Target, a DUF2492 domain-containing protein from Vibrio: MSQSVHAHQVLHLLAEQDLNLQQLLERIELSFGNDATFHTCSREGMTIEELLEFFVQRQKIFVEGEMLSLNAARVCSH

Starting design, a 79-residue minibinder: NKKFILKLLKLIKKFLMKAEKFLKKLKKNLKLSRKQKKFLQEMEVDVQPAIIQVMIMEFKVKKKMKKMKKKKKKKKKKN

Co-folded model of the target and the binder:
């Protein structure tokens, strides 16, 4: 069974350290599996592509060069 | 051709990163009104999702090429 992973779990990986995209995708695969889907408070059944696009559009993460970093000001702590 | 696609994606990524840097430089170096800053911010926000999508496509193409190389090694022994 695939599991639905909350977006906060992915953001937590970036809170531990800045990662490039390849490193983040590898960590997600190891932590949650190849066929995981993702959800937020308002959206369900997202692919990792959709989740990452959502994060950037909502300014929850930034892309600088090849690195992804967390925007602490916009992360929902609840 | 996946190799060509990879080269194109890398070029697109490089171009988008330069465009983002230019937009940020424009915002910092010019005395802009709040409306002008908002317009540039919206353009910058559009660039970042594009960068992420190109990087994800690049990763997926690289991963598929790895799988295909493993399957093709039987056929590579010609000549």
């Amino acid at each position: 069974m695939s599991q639905s992973v909350h977006a906060h779990q992915v953001l937590h990986l970036l809170a531990e350290q800045d990662l490039n995209l390849q490193q983040l995708l590898e960590r997600i695969e190891l932590s949650f599996g190849n066929d995981a889907t993702f959800h937020t408070c308002s959206r369900e059944g997202m692919t990792i592509e959709e989740l990452l696009e959502f994060f950037v559009q909502r300014q929850k993460i930034f892309v600088e060069g090849e690195m992804l970093s967390l925007n602490a000001a916009r992360v929902c702590s609840h | 051709n996946k190799k060509f696609i990879l080269k194109l994606l890398k070029l697109i990524k490089k171009f988008l990163m330069k465009a983002e840097k230019f937009l940020k430089k424009l915002k910092k170096n010019l005395k802009l009104s709040r409306k002008q800053k908002k317009f540039l911010q919206e353009m910058e926000v559009d660039v970042q999702p594009a960068i992420i999508q190109v990087m994800i496509m690049e990763f997926k193409v690289k991963k598929k090429m790895k799988k295909m190389k493993k399957k093709k090694k039987k056929k590579k022994k010609k000549n």

The target site combines a hydrophobic helical patch (Leu21, Leu25, Ile48, Leu52, Val56), the acidic Glu49 and Glu53, and a strand and loops running from Gln59 to Leu68. All structures and effects described here are model predictions, untested by experiment. Each mutant is made from, and compared with, the parent sequence, meaning the best design so far. At first this is the starting design, which the model cannot place reliably on the target.

## Charge reversals and hydrophobic swaps

What does E20K+I56L+F59V+K63E do? Predicted affinity is about the same. The changes reverse one charge in each binder helix and swap two hydrophobic residues, but the binding position remains uncertain, leaving no contacts to interpret. The parent sequence stays.

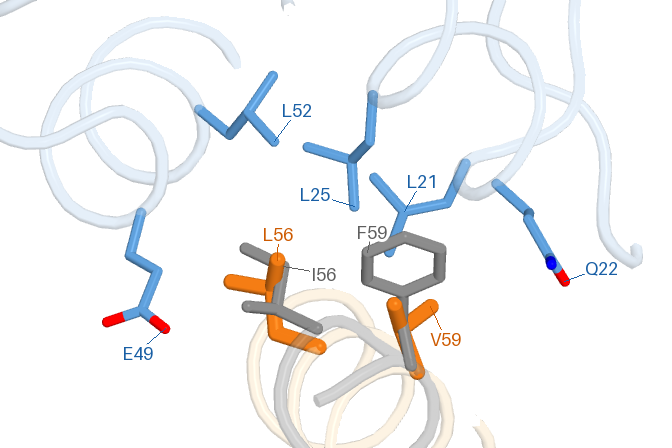
I56L and F59V near target Leu21, Leu25 and Leu52, with old side chains gray, new ones orange and target residues blue. Each close-up shows one of several predicted models, with close polar atoms joined by dashes; only those that persist from model to model count as bonds in the text.

## Four positions in the second helix

How does Q41D+M55Q+I56A+F59L fare? It is predicted to diminish binding and is dropped. Three hydrophobic side chains become smaller or polar, but neither design has a dependable placement, so contacts cannot explain the decline.

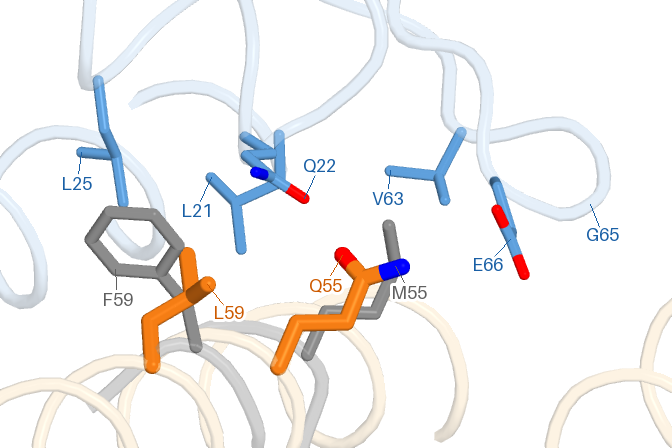
F59L and M55Q near target Leu21, Leu25 and Val63.

## Proline in the tail

Does K77P matter? The modelled interaction is essentially unchanged. Proline restricts the backbone of the binder's terminal loop, yet the complex remains poorly defined, and the change is not kept.

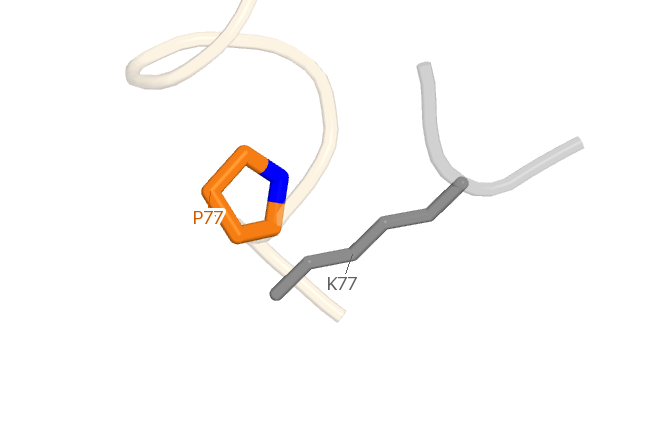
K77P, with the old binder laid onto the new pose and no target residue close enough to draw.

## Three arginines and a valine

What happens with K38R+P49V+Q53R+K60R? Predicted affinity is higher, and this becomes the parent sequence. A defined interface appears: binder Val49 rests against target Glu53 and Val56, while binder Arg53 and Arg60 form salt bridges with target Glu53 and Glu49, respectively. Binder Arg38 makes no lasting contact. Removing a mid-helix proline and complementing the target's negative charge could both help, but their effects cannot be separated.

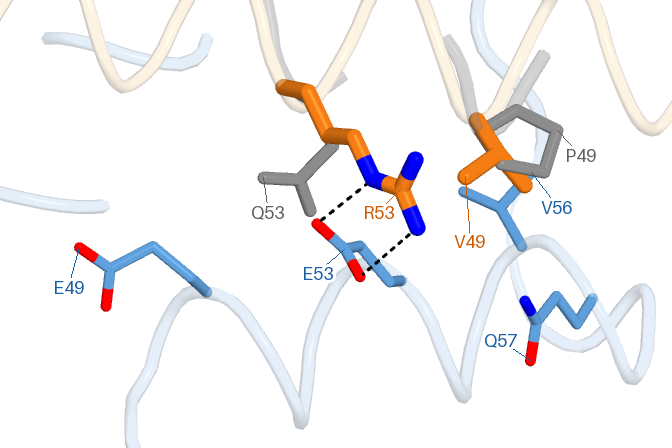
P49V and Q53R near target Glu49, Glu53 and Val56.

## A ring at position 56

What about I56F alone? It is predicted to boost binding and is carried forward. Binder Ile56 packs only against target Glu49, whereas Phe56 also reaches target Leu21, Leu25, Ile48 and Leu52. The larger, flat side chain probably fills a hydrophobic hollow that isoleucine leaves open.

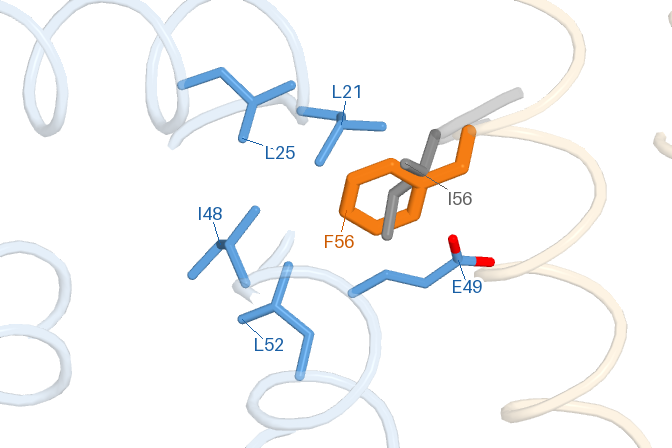
I56F among target Leu21, Leu25, Ile48, Glu49 and Leu52.

## A hydroxyl at position 59

Does F59Y alter the picture? Predicted affinity holds steady, so phenylalanine stays. Either ring lies against target Leu25, and the added hydroxyl finds no hydrogen-bond partner on the target.

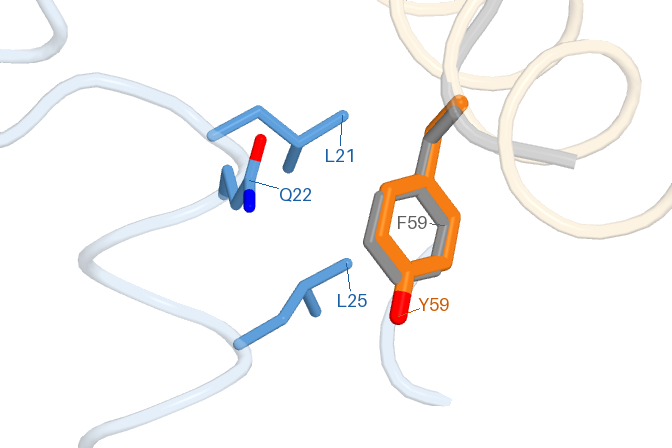
F59Y near target Leu21, Gln22 and Leu25.

## Lysines and asparagines

Where does Q48K+R53K+F59N+R60N lead? The modelled interaction gets weaker, and the mutant is set aside. Binder Lys53 preserves the salt bridge to target Glu53, but Asn60 loses the one to target Glu49, and Asn59 only grazes target Leu25. Binder Lys48 leans on target Val56, giving up glutamine's hydrogen bond to the target Val63 backbone. Binder Gln41 and Val45 also lose contacts, so the cost may be shared.

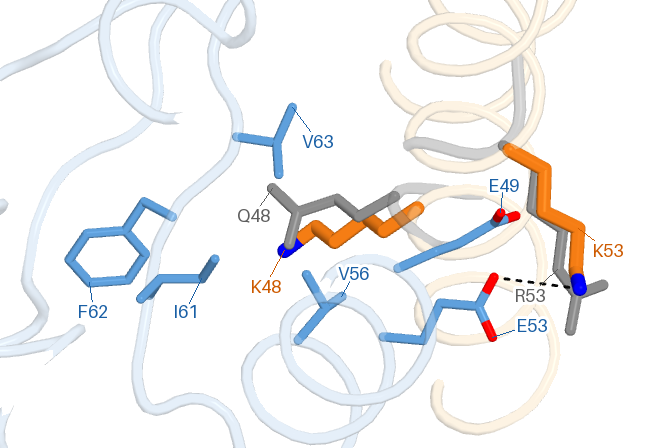
R53K and Q48K near target Glu53, Val56 and Val63.

## Leucine at position 55

What is the effect of M55L? Binding is predicted to stay much the same, and methionine is retained. The branched leucine only brushes target Leu21, which methionine packs against, and binder Val45 slips off target Val56. These small packing losses appear tolerable.

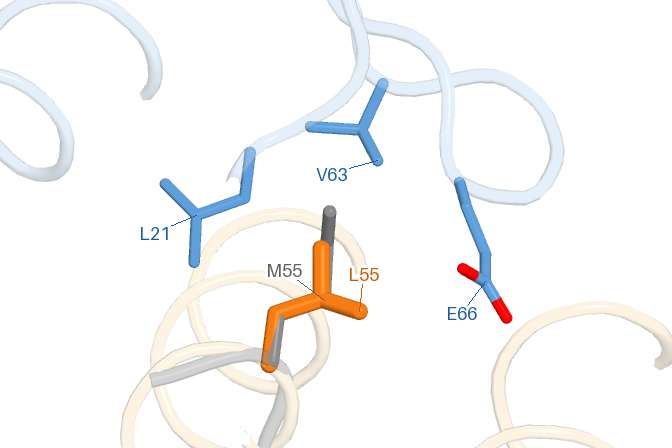
M55L near target Leu21, Val63 and Glu66.

## Three aliphatic residues and a glycine

How does M17I+V45I+I52L+K74G compare? It is expected to enhance affinity and becomes the parent sequence. Binder position 52 shifts from target Val63 to target Leu52 and Glu53, perhaps seating better against that helix. Binder Ile17 still meets target Gly65, and Ile45 keeps target Val56 and Gln59 while releasing Gln57. Binder position 74 stays off the interface. No one change can be credited.

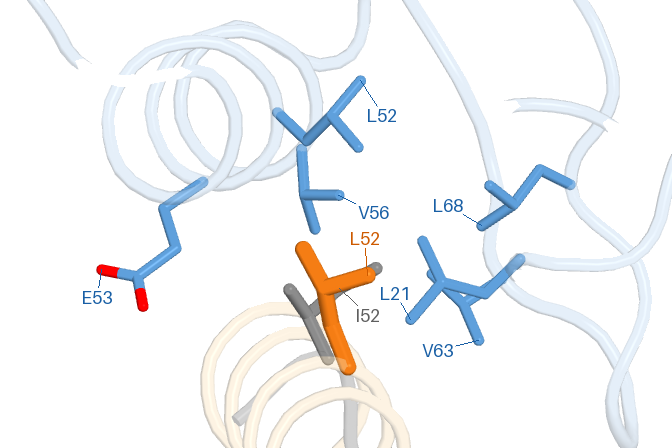
I52L near target Leu52, Glu53 and Val63.

## Rearranging the rings

What comes of K13H+Q48E+L52F+F56T? Predicted affinity is lower, so it is not adopted. Binder Thr56 touches only target Glu49, abandoning the hydrophobic patch, which is the likeliest cost given the I56F result. Binder His13 trades a salt bridge with target Glu66 for a hydrogen bond to the target Gly65 backbone. New contacts from binder Glu48 to target Gln59 and from binder Phe52 to target Val56 do not compensate.

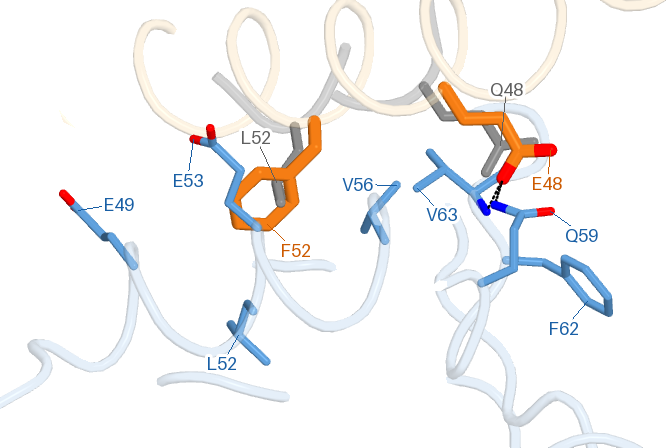
L52F and Q48E near target Leu52, Val56, Gln59 and Val63.

## Changes across both helices

And K13Y+K24H+Q48M+L52N? The modelled interaction gets far weaker, and the parent sequence stands. The polar binder Asn52 leaves target Leu52 and Glu53 for Val56, while binder Met48 cannot hydrogen-bond to the target Val63 backbone. Salt bridges to target Glu64 and Glu66 also vanish, although binder Tyr13 gains hydrogen bonds to that loop's backbone. The central and peripheral losses probably add up.

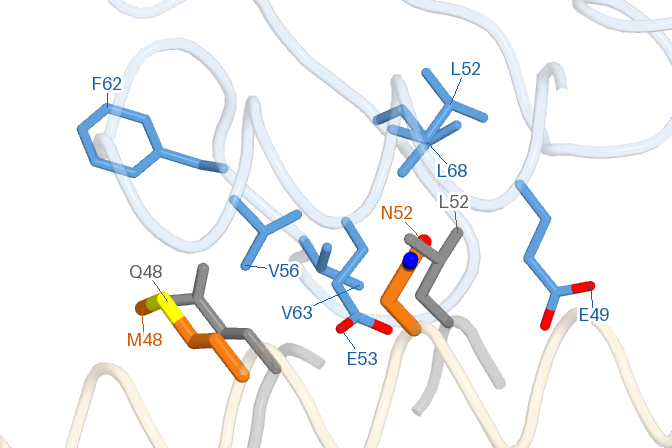
L52N and Q48M near target Leu52, Val56 and Val63.

## Position 59 revisited

Does F59Y behave differently in the current parent sequence? Predicted affinity again barely moves, and the change is not kept. Both side chains pack against target Leu25, suggesting that this contact is indifferent to the hydroxyl.

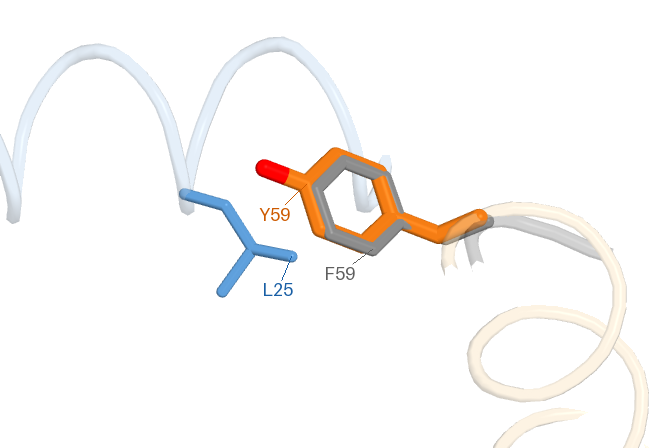
F59Y beside target Leu25.

## Along the helix face

What follows from E20M+I45H+V49Y+L52K? It is predicted to diminish binding sharply and is discarded. The model can no longer place the binder reliably. In the parent sequence, binder Ile45, Val49 and Leu52 fit against the target helix bearing Leu52 and Val56, where two rings and a charge may be hard to accommodate.

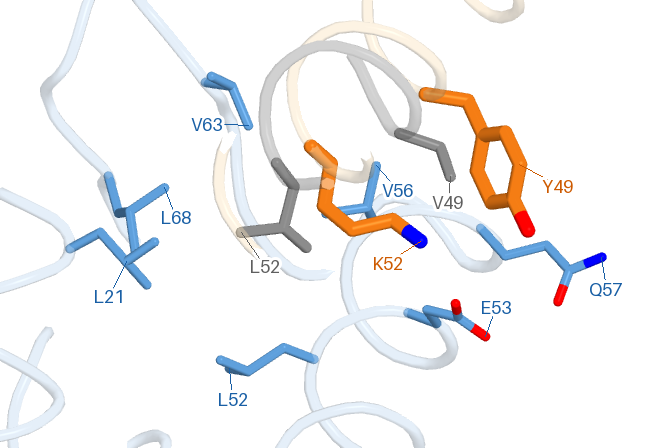
L52K and V49Y near target Leu52, Glu53 and Val56.

## Arginine at position 21

Does K21R make a difference? Predicted affinity is comparable, so lysine stays. The positive charge is conserved, and neither side chain steadily touches the target.

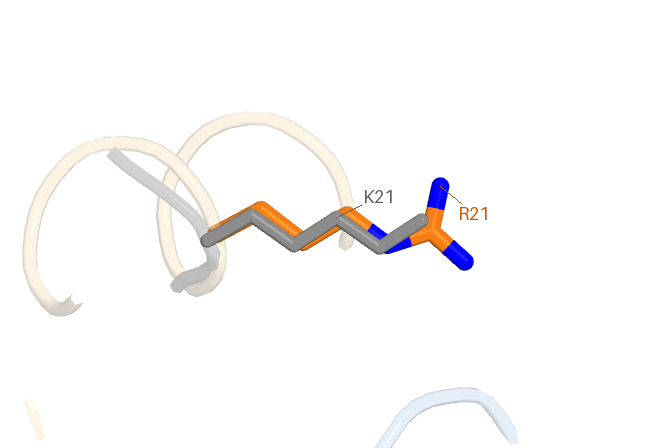
K21R, with no target residue close enough to draw.

## A pair of tyrosines

How does E20K+I45M+L52Y+M55Y turn out? Predicted affinity is much lower, and the mutant is dropped. With no trustworthy placement left, the cause is uncertain. Tyrosines may crowd the spaces where binder Leu52 meets target Leu52 and binder Met55 meets target Leu21.

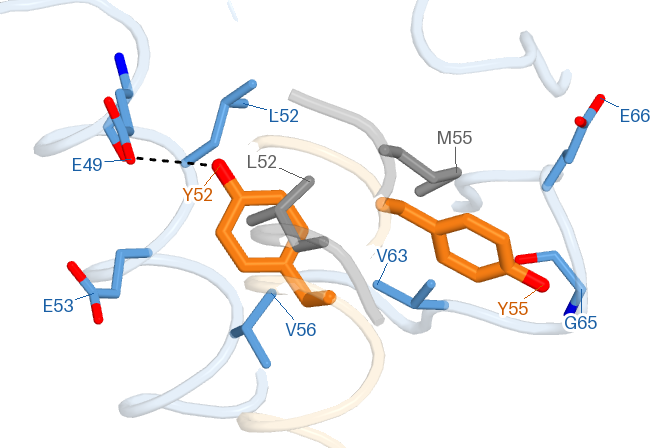
L52Y and M55Y near target Leu52, Val56 and Val63.

## Facing the target strand

What does Q41M+Q48R+V49I+I51K bring? It is expected to reduce affinity and is left behind. Binder positions 41 and 48 lose their hydrogen bonds to target Gln59 and the Val63 backbone. Binder Lys51 bonds to that backbone instead but gives up isoleucine's packing, while binder Ile49 adds a contact with target Gln57. Binder Glu20 and Glu58 end up near target Glu64 and Glu66, where repulsion may contribute.

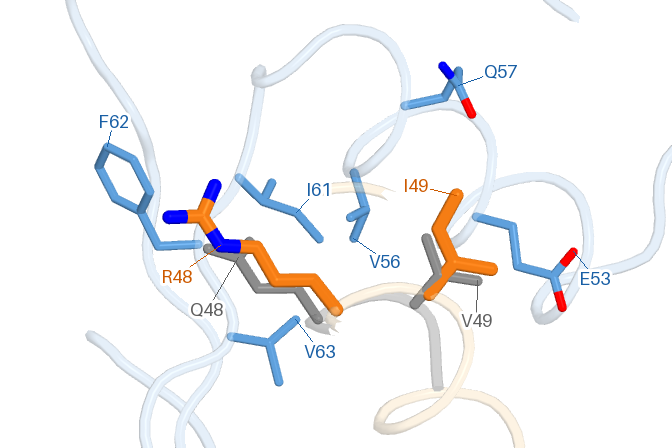
V49I and Q48R near target Val56, Gln57 and Val63.

## Facing the target loops

What results from I17L+E20N+I45M+M55D? The modelled interaction gets much weaker, so the parent sequence remains. Binder Asp55 still touches target Leu21 but puts a negative charge beside that hydrophobic residue and near target Glu66, a plausible double penalty. Binder Met45 also loses target Val56. Binder Leu17 keeps its contact with target Gly65, and position 20 remains marginal.

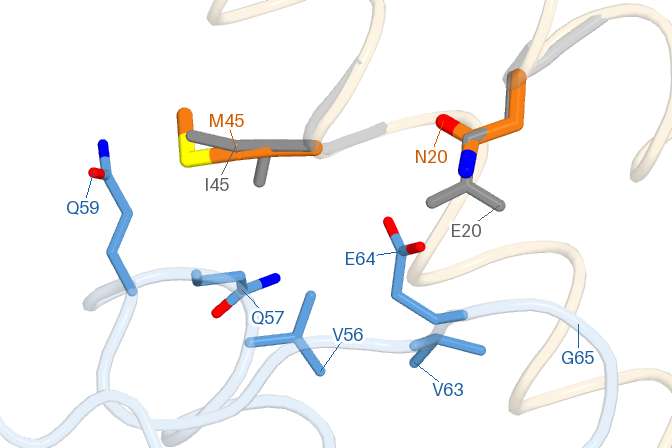
I45M and E20N near target Val56, Gln59 and Val63.

## Around the rim

How about I17S+I45N+Q48Y+F59L? It is predicted to diminish binding and is not retained. Binder Ser17 loses target Gly65, and binder Leu59 moves from target Leu25 to Leu21 and Gln22. Binder Asn45 exchanges packing on target Val56 for a hydrogen bond to the target Gln57 backbone, while binder Tyr48 packs without bonding to the target Val63 backbone. The salt bridge from binder Lys24 to target Glu64 breaks too, suggesting a broadly loosened rim.

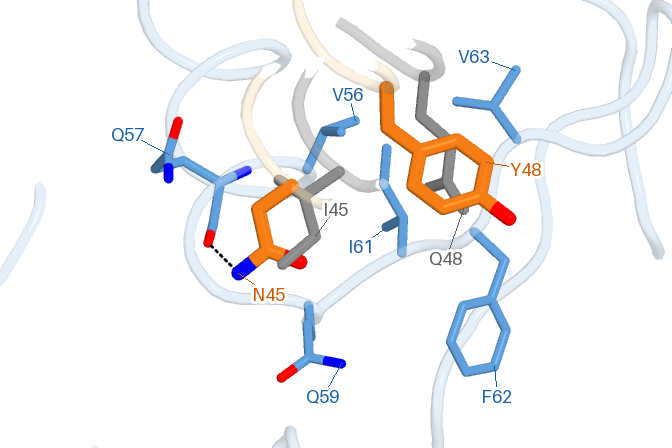
I45N and Q48Y near target Val56, Gln57 and Val63.

## Leucine at position 13

What does K13L do? Predicted affinity is roughly unchanged, and lysine is kept. Leucine still packs against target Glu66 but forms no salt bridge, and binder Glu58 approaches that same acid. The bridge therefore seems dispensable.

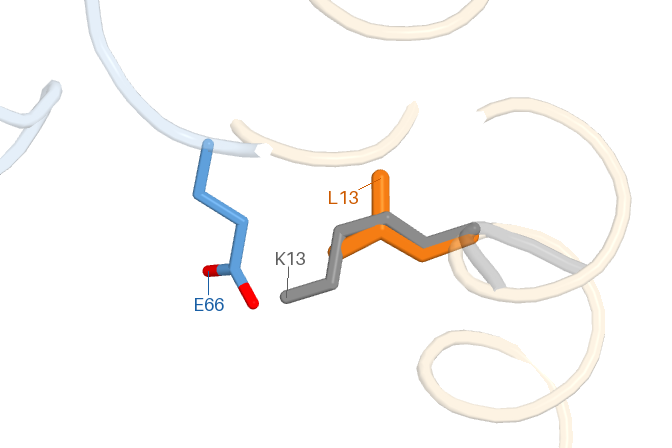
K13L beside target Glu66.

## What the target asks of a binder

The best design combines K38R+P49V+Q53R+K60R, I56F and M17I+V45I+I52L+K74G: NKKFILKLLKLIKKFLIKAEKFLKKLKKNLKLSRKQKRFLQEMEIDVQVAILRVMFMEFRVKKKMKKMKKKKKGKKKKN

Its predicted binding is far stronger than the starting design's, with a confidently modelled interface.

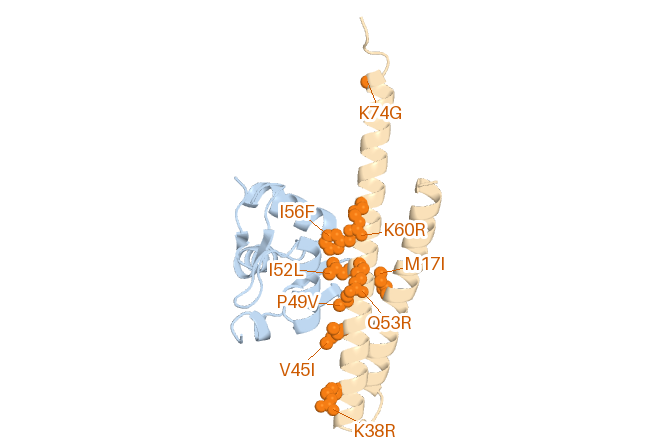
The final complex, with the target pale blue, the binder pale orange and side chains that differ from the start shown as orange spheres.

The predictions favor a binder helix with a hydrophobic center. The clearest evidence is for binder Phe56, set among target Leu21, Leu25, Ile48 and Leu52. Around it, they favor aliphatic residues at binder positions 45, 49, 51 and 52, methionine or leucine at 55, and phenylalanine or tyrosine at 59.

At the edges, the favored design pairs binder Arg53 and Arg60 with target Glu53 and Glu49, and uses binder Gln41 and Gln48 to hydrogen-bond to target Gln59 and the Val63 backbone. The binder's first helix adds Ile17 against target Gly65 and Lys24 against target Glu64, while its Lys13 is replaceable.

The predictions argue against a small residue at binder position 56, polar or bulky ones at 52, an acid at 55 near target Glu66, and losing Gln48. These warnings rest largely on mutants with several changes, so each is less certain than the preference for Phe56.